Client: What surface is this 72-residue minibinder meant to cover? The target is the chemotaxis response regulator protein-glutamate methylesterase from Flavobacterium.

Target sequence: MSVYSVVLVDDEMINIEILKKIISTHCSKLEIVGFAKTLETAFSEIVAKKPDIVFMDITMREKQIFEVLDQFETIDFQIIFATAYPGYFFKASAYNPADFVVKPFSEIAVKDAVKKAIKRIKKIRKSKEE

Starting binder: QEKVLELFKAAFENGAAAVEKMSYSELFELLKAYENGSFSDFLEEFSEEEIDRVLLLIGKRMLELKDEEEDQ

Backbone model:
Amino acid sequence: MSVYSVVLVDDEMINIEILKKIISTHCSKLEIVGFAKTLETAFSEIVAKKPDIVFMDITMREKQIFEVLDQFETIDFQIIFATAYPGYFFKASAYNPADFVVKPFSEIAVKDAVKKAIKRIKKIRKSKEE
Amino acid sequence: QEKVLELFKAAFENGAAAVEKMSYSELFELLKAYENGSFSDFLEEFSEEEIDRVLLLIGKRMLELKDEEEDQ
């Protein structure tokens, strides 16, 4: 049985707890292995945990998550952007995310985003086996 | 460009039904135009919430089309 590791990145703990509840209740194939509330801890947490999927808020206080993403030479994980501000989707699309989810989080939107991320991971793993 | 404005008008007027018919490059140009501040006079008639809903439709459709293309 495949389990996919997840890191949650959001500067507000309430959003992290909401995602934890939705994922633990409705996304049995996921295991939350860490979270981060700042840009600096987001980078170090992703490097340490090497997750399959990262939920990323785009705006973290007065900064944007893109500063963290630009530090990676290779993005080996699937991104689900989770934000209150879809106006950033043009810039965000450059990072080839699996999906966008708008706050406040709906269970359906999160589940659908997870399905898309898992589908991409399975496709990538299958092509590497061949 | 005037064609991009027509696409915006269709997206605001018809929502998902209009966005569903657009190509990836058309959707990309809409998001690019929004980021560049194009068509601000047109967009002033809509609330931020209405604009955000249309941008979400556009962004999600772009990702769907990219995923569908990779599946072929």

Consultant: The site spans the target's helical stretch from P86 to S93, a loop and strand from N96 to V102, and the basic helix residues K116, R120 and K123. Every structure and outcome here is computed, not measured. Each mutant is compared with the working design, the best so far. Initially that is the starting binder, which has no reliable pose on the target.

Client: L55→P: keep or toss, binding-wise?

Consultant: Toss; predicted binding worsens. Neither version docks convincingly, so contacts can't explain it. Proline lacks a backbone amide hydrogen and may disrupt the binder's fifth helix, where this position lies.

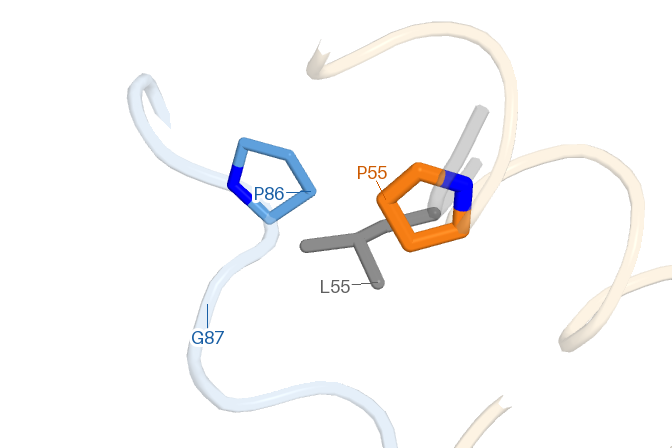
L55→P near target P86 and G87, with the old side chain gray, the new one orange and target residues blue. The close-ups each come from a single predicted structure, whose polar contacts are dashed; the text counts only contacts that most of the models share.

Client: How does binding shift, if at all, with L31→I, L56→Y and K60→A?

Consultant: It shifts downward in the prediction. These edits change hydrophobic shapes in the third and fifth helices and remove a positive charge. With no dependable pose before or after, none can be singled out.

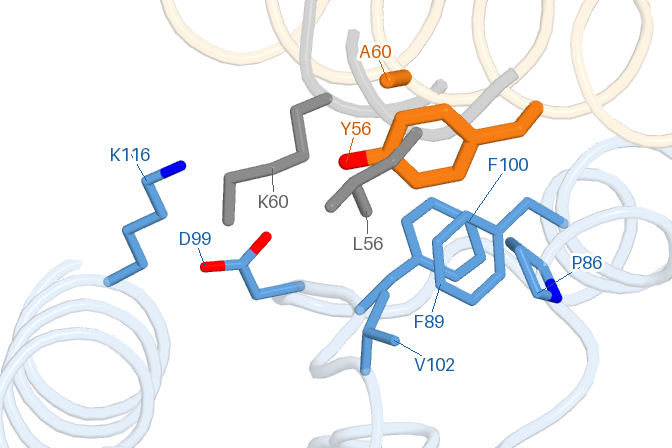
L56→Y and K60→A with target P86, F89, D99, F100, V102 and K116.

Client: Does E35→I reduce binding?

Consultant: Yes, it is predicted to. A third-helix carboxylate becomes a branched hydrocarbon, but the binder's placement stays uncertain, and so does the cause.

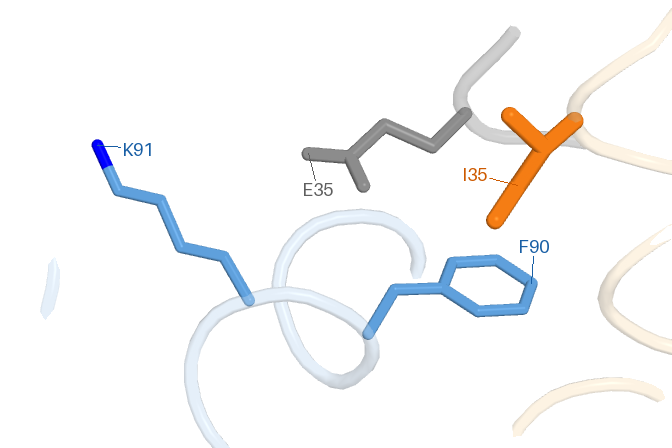
E35→I beside target F90 and K91.

Client: Keep or toss F28→L?

Consultant: Keep; predicted binding improves. The binder now adopts a credible pose, with L28 in its third helix resting against target F90. Perhaps leucine fits beside that ring where the bulkier phenylalanine cannot.

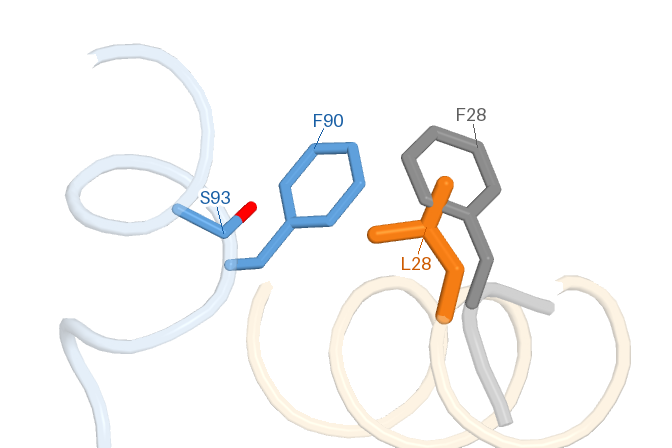
F28→L beside target F90 and S93.

Client: Does binding shift with L63→I?

Consultant: Not appreciably, as modelled, so L63 stays. This fifth-helix side chain trades target P97 for A98 while retaining D99 and F100. Binder K60 also gains a hydrogen bond to the target's F100 backbone, without clear net benefit.

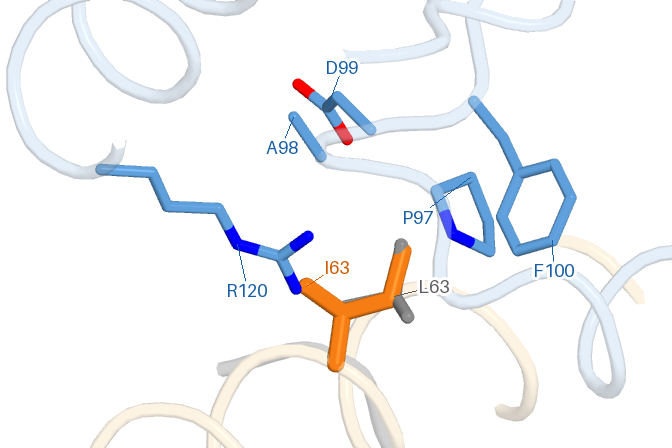
L63→I with target P97, A98, D99, F100 and R120.

Client: Do E35→M, G59→A and E70→D reduce binding?

Consultant: Yes, predicted binding falls sharply, and the pose becomes unreliable. In the working design, E35 lies against target F90 and hydrogen-bonds to the K91 backbone, G59 grazes target F89 and F100, and E70's backbone hydrogen-bonds to target K123. Losing the carboxylate at 35 or adding bulk at 59 could be responsible.

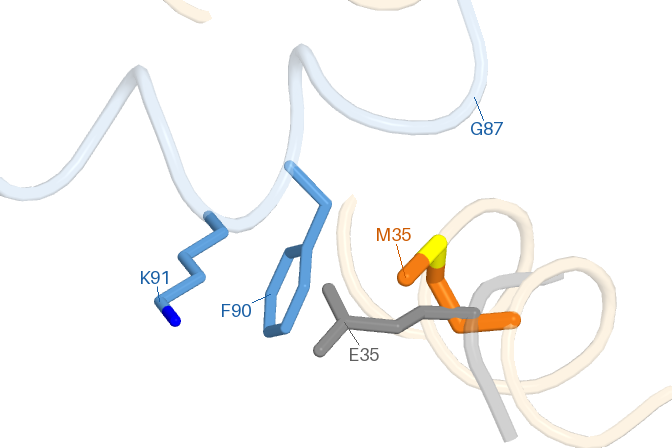
E35→M with target G87, F90 and K91.

Client: L31→R, K66→E and E70→R: keep or toss?

Consultant: Toss; computed binding worsens and no clear pose remains. Arginine puts charge where L31 meets target F89 and F90, while the two charge reversals alter residues that hydrogen-bond to target N96 and K123. Any of these might hurt.

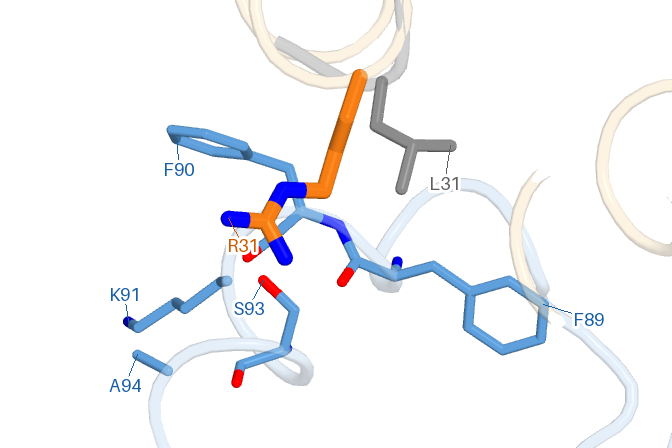
L31→R laid onto the earlier design's pose, near target F89, F90 and S93.

Client: Which way does binding move, if at all, with E35→Y?

Consultant: Upward, by prediction, so Y35 joins the working design. Tyrosine lies against target Y88, F90 and K91. Its broad ring apparently outweighs two lost hydrogen bonds, from E35 to the target's K91 backbone and from binder K66 to target N96.

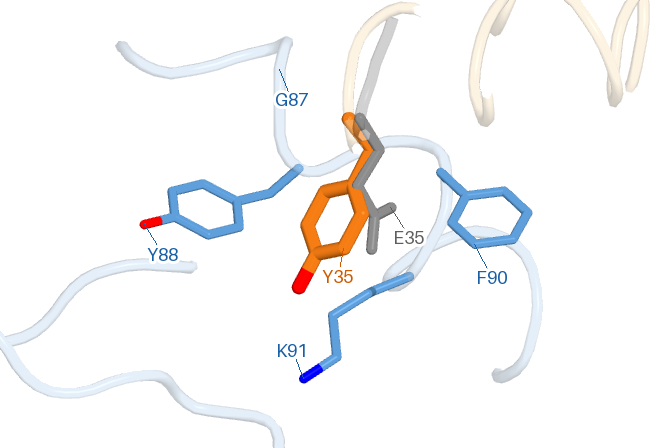
E35→Y with target G87, Y88, F90 and K91.

Client: Does M62→I reduce binding?

Consultant: No, predicted binding holds, and M62 stays. Either side chain only brushes target S93 from the fifth helix, which may explain the indifference.

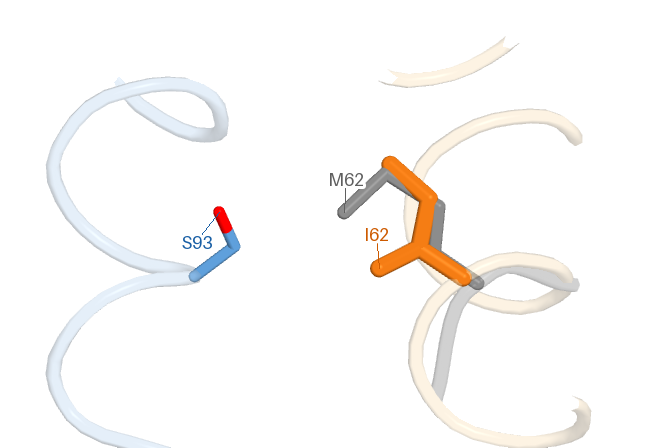
M62→I beside target S93.

Client: Y35→I: keep or toss?

Consultant: Toss; modelled binding is far worse, with no trustworthy pose. Isoleucine is hydrophobic too, but short and branched, and probably cannot span target Y88, F90 and K91 as the flat ring does.

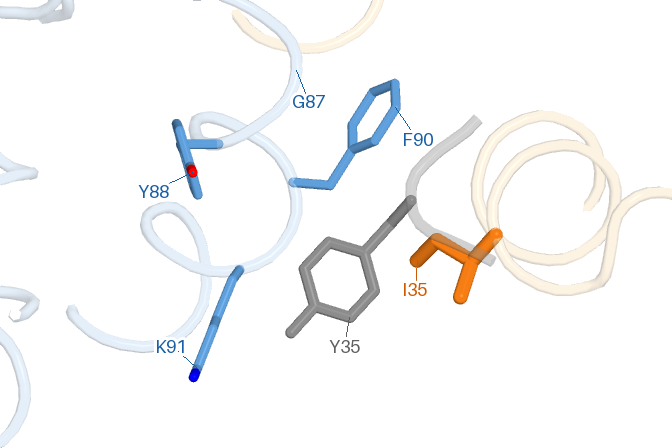
Y35→I with target G87, Y88, F90 and K91.

Client: Can you tell me how binding shifts with K32→R?

Consultant: It is expected to stay about level, so K32 remains. Both long, positive side chains lean on target F90 from the third helix, and seem to do the same job.

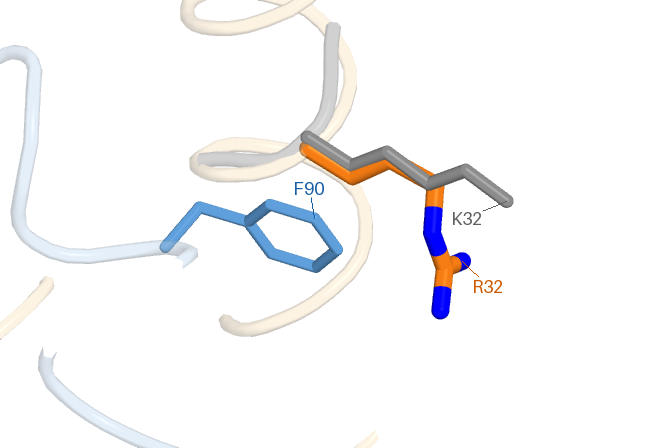
K32→R beside target F90.

Client: Do L31→M and D52→E reduce binding?

Consultant: Yes, greatly, in the prediction. L31 sits against target F89 and F90, and fifth-helix D52 against target P86, whereas the mutant has no settled placement. Both edits preserve chemical character but lengthen the side chain, suggesting a tight fit at one position or both.

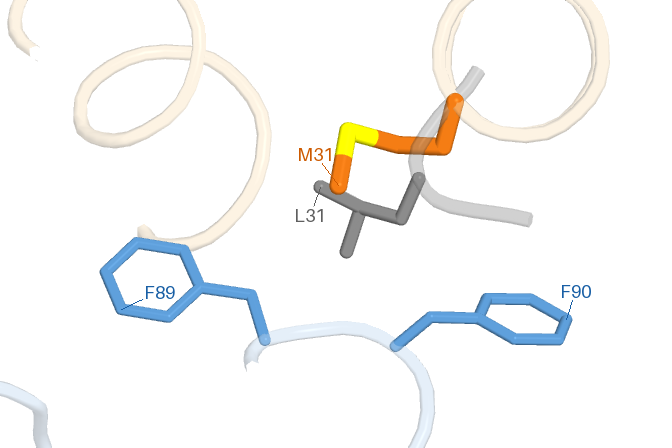
L31→M beside target F89 and F90.

Client: Keep or toss L56→K?

Consultant: Toss; predicted binding drops steeply and docking becomes uncertain. L56 nestles against target F89, F100 and V102. Burying a charge among those nonpolar groups would probably strip away its water without supplying a partner.

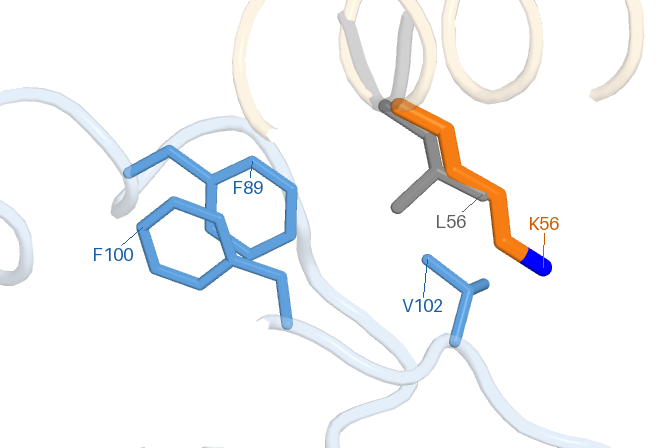
L56→K laid onto the earlier design's pose, with target F89, F100 and V102.

Client: How does binding shift with L63→I on the current working design?

Consultant: It shifts upward in the prediction, and I63 is carried forward. Isoleucine now adds target A98 while retaining P97, D99 and F100. Only Y35 distinguishes this from the earlier L63→I mutant, so an edit's value may depend on the rest of the interface.

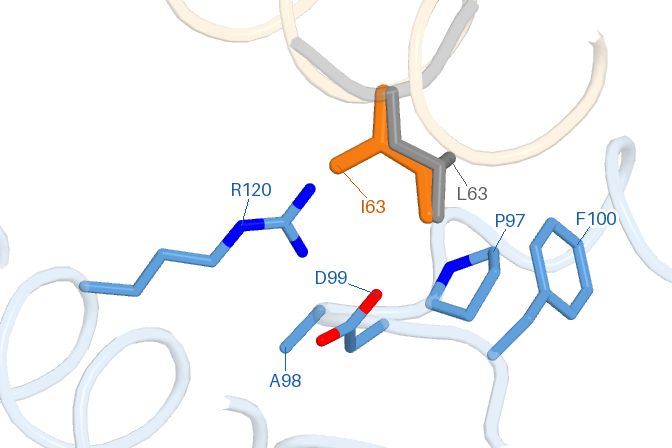
L63→I with target P97, A98, D99, F100 and R120.

Client: Does M62→F reduce binding?

Consultant: Yes, computed binding is much weaker, and the pose is no longer dependable. Methionine only skims target S93, and isoleucine is tolerated, so there may simply be no room for a rigid ring.

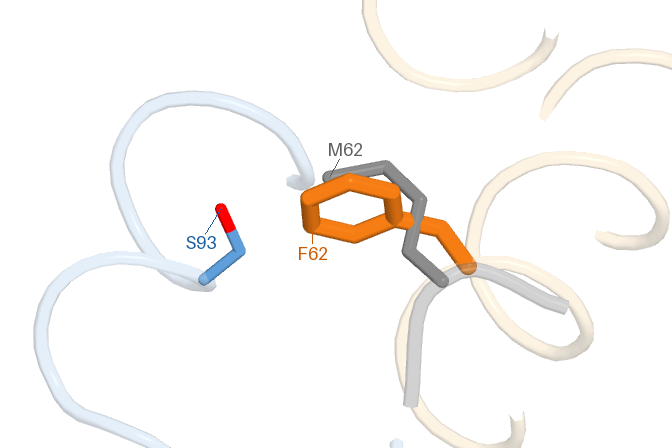
M62→F beside target S93.

Client: Y35→W, K66→M and D67→E: keep or toss?

Consultant: Toss; predicted binding worsens greatly, leaving no convincing pose. Tryptophan may crowd Y35's place against target Y88, F90 and K91, or glutamate may misalign D67's salt bridge to target R120. K66 has only a glancing contact with target N96, but its edit cannot be ruled out.

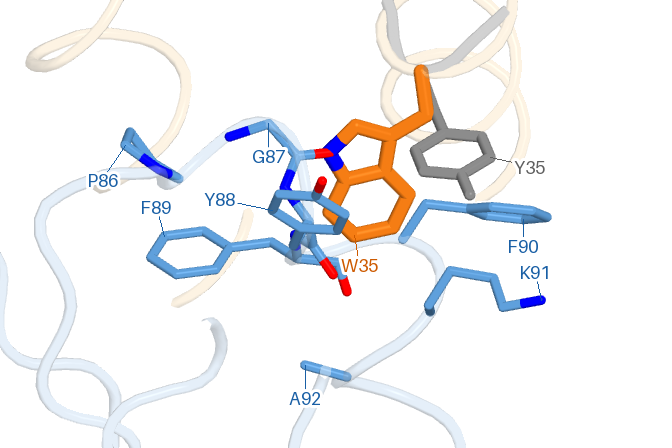
Y35→W laid onto the earlier design's pose, with target P86 through A92.

Client: How does binding respond to V4→T, E20→R and N36→E?

Consultant: It is predicted to rise, so all three enter the working design. They sit in the first, second and third helices respectively, and none touches the target consistently before or after. Contacts don't explain this gain.

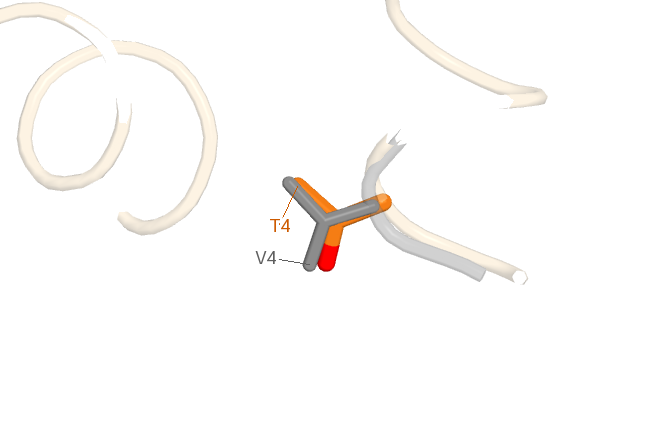
V4→T, with no target residue near enough to draw.

Client: Do Y34→N and E70→A reduce binding?

Consultant: No, they increase predicted binding, and both are kept. In the third helix, Y34 rests on target G87, which asparagine scarcely reaches. In the fifth, alanine gives up E70's faint contact with target K123. Contact shrinks at both positions, so the reason is unclear and neither edit alone gets credit.

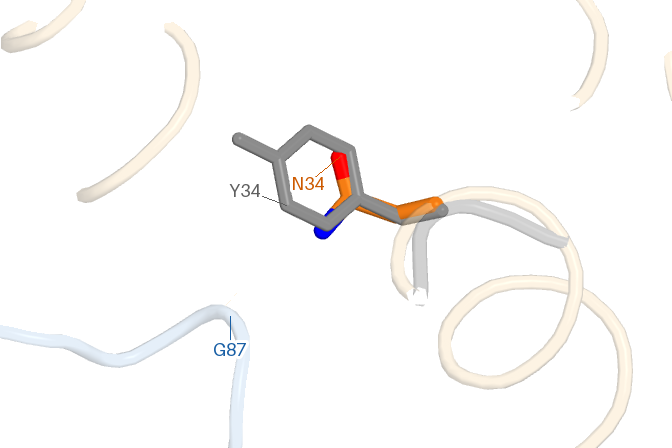
Y34→N beside target G87.

Client: Which design comes out best overall?

Consultant: That one, carrying V4→T, E20→R, F28→L, Y34→N, E35→Y, N36→E, L63→I and E70→A. It is predicted to bind far better than the start, with a confidently modelled interface.

Final sequence: QEKTLELFKAAFENGAAAVRKMSYSELLELLKANYEGSFSDFLEEFSEEEIDRVLLLIGKRMIELKDEEADQ

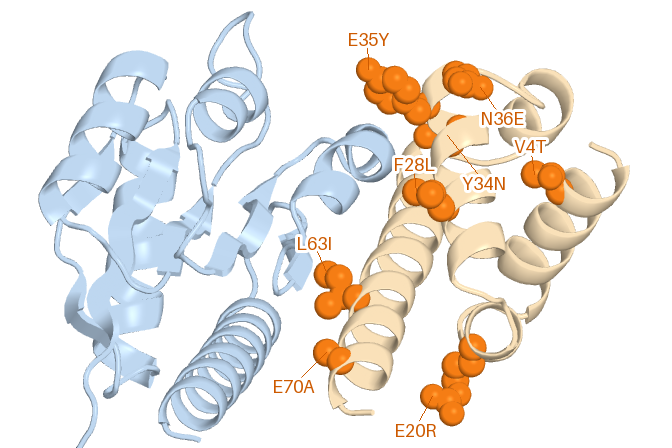
The whole final complex, with the target pale blue, the binder pale orange and side chains that differ from the start as orange spheres.

Client: So what does this target want from a binder?

Consultant: The predictions favor two helices with closely fitted, largely nonpolar faces. On the binder's third helix, they favor leucine at 28 against target F90, leucine at 31 against F89 and F90, and tyrosine at 35 across Y88, F90 and K91. Lysine or arginine serves at 32.

On the fifth helix, D52 and L55 cover target P86, L56 meets target F89, F100 and V102, and I63 lies along target P97 through F100. Complementary charges border this patch: binder K60, D67 and D71 form salt bridges with target D99, R120 and K123 respectively, though no mutant isolates their worth. K60 also hydrogen-bonds to the target's F100 backbone, while sitting near the like charge of target K116.

The predictions argue against proline at 55, lysine at 56, isoleucine at 35 and phenylalanine at 28 or 62. Replacing L31 also looks risky, although that evidence comes only from combined edits.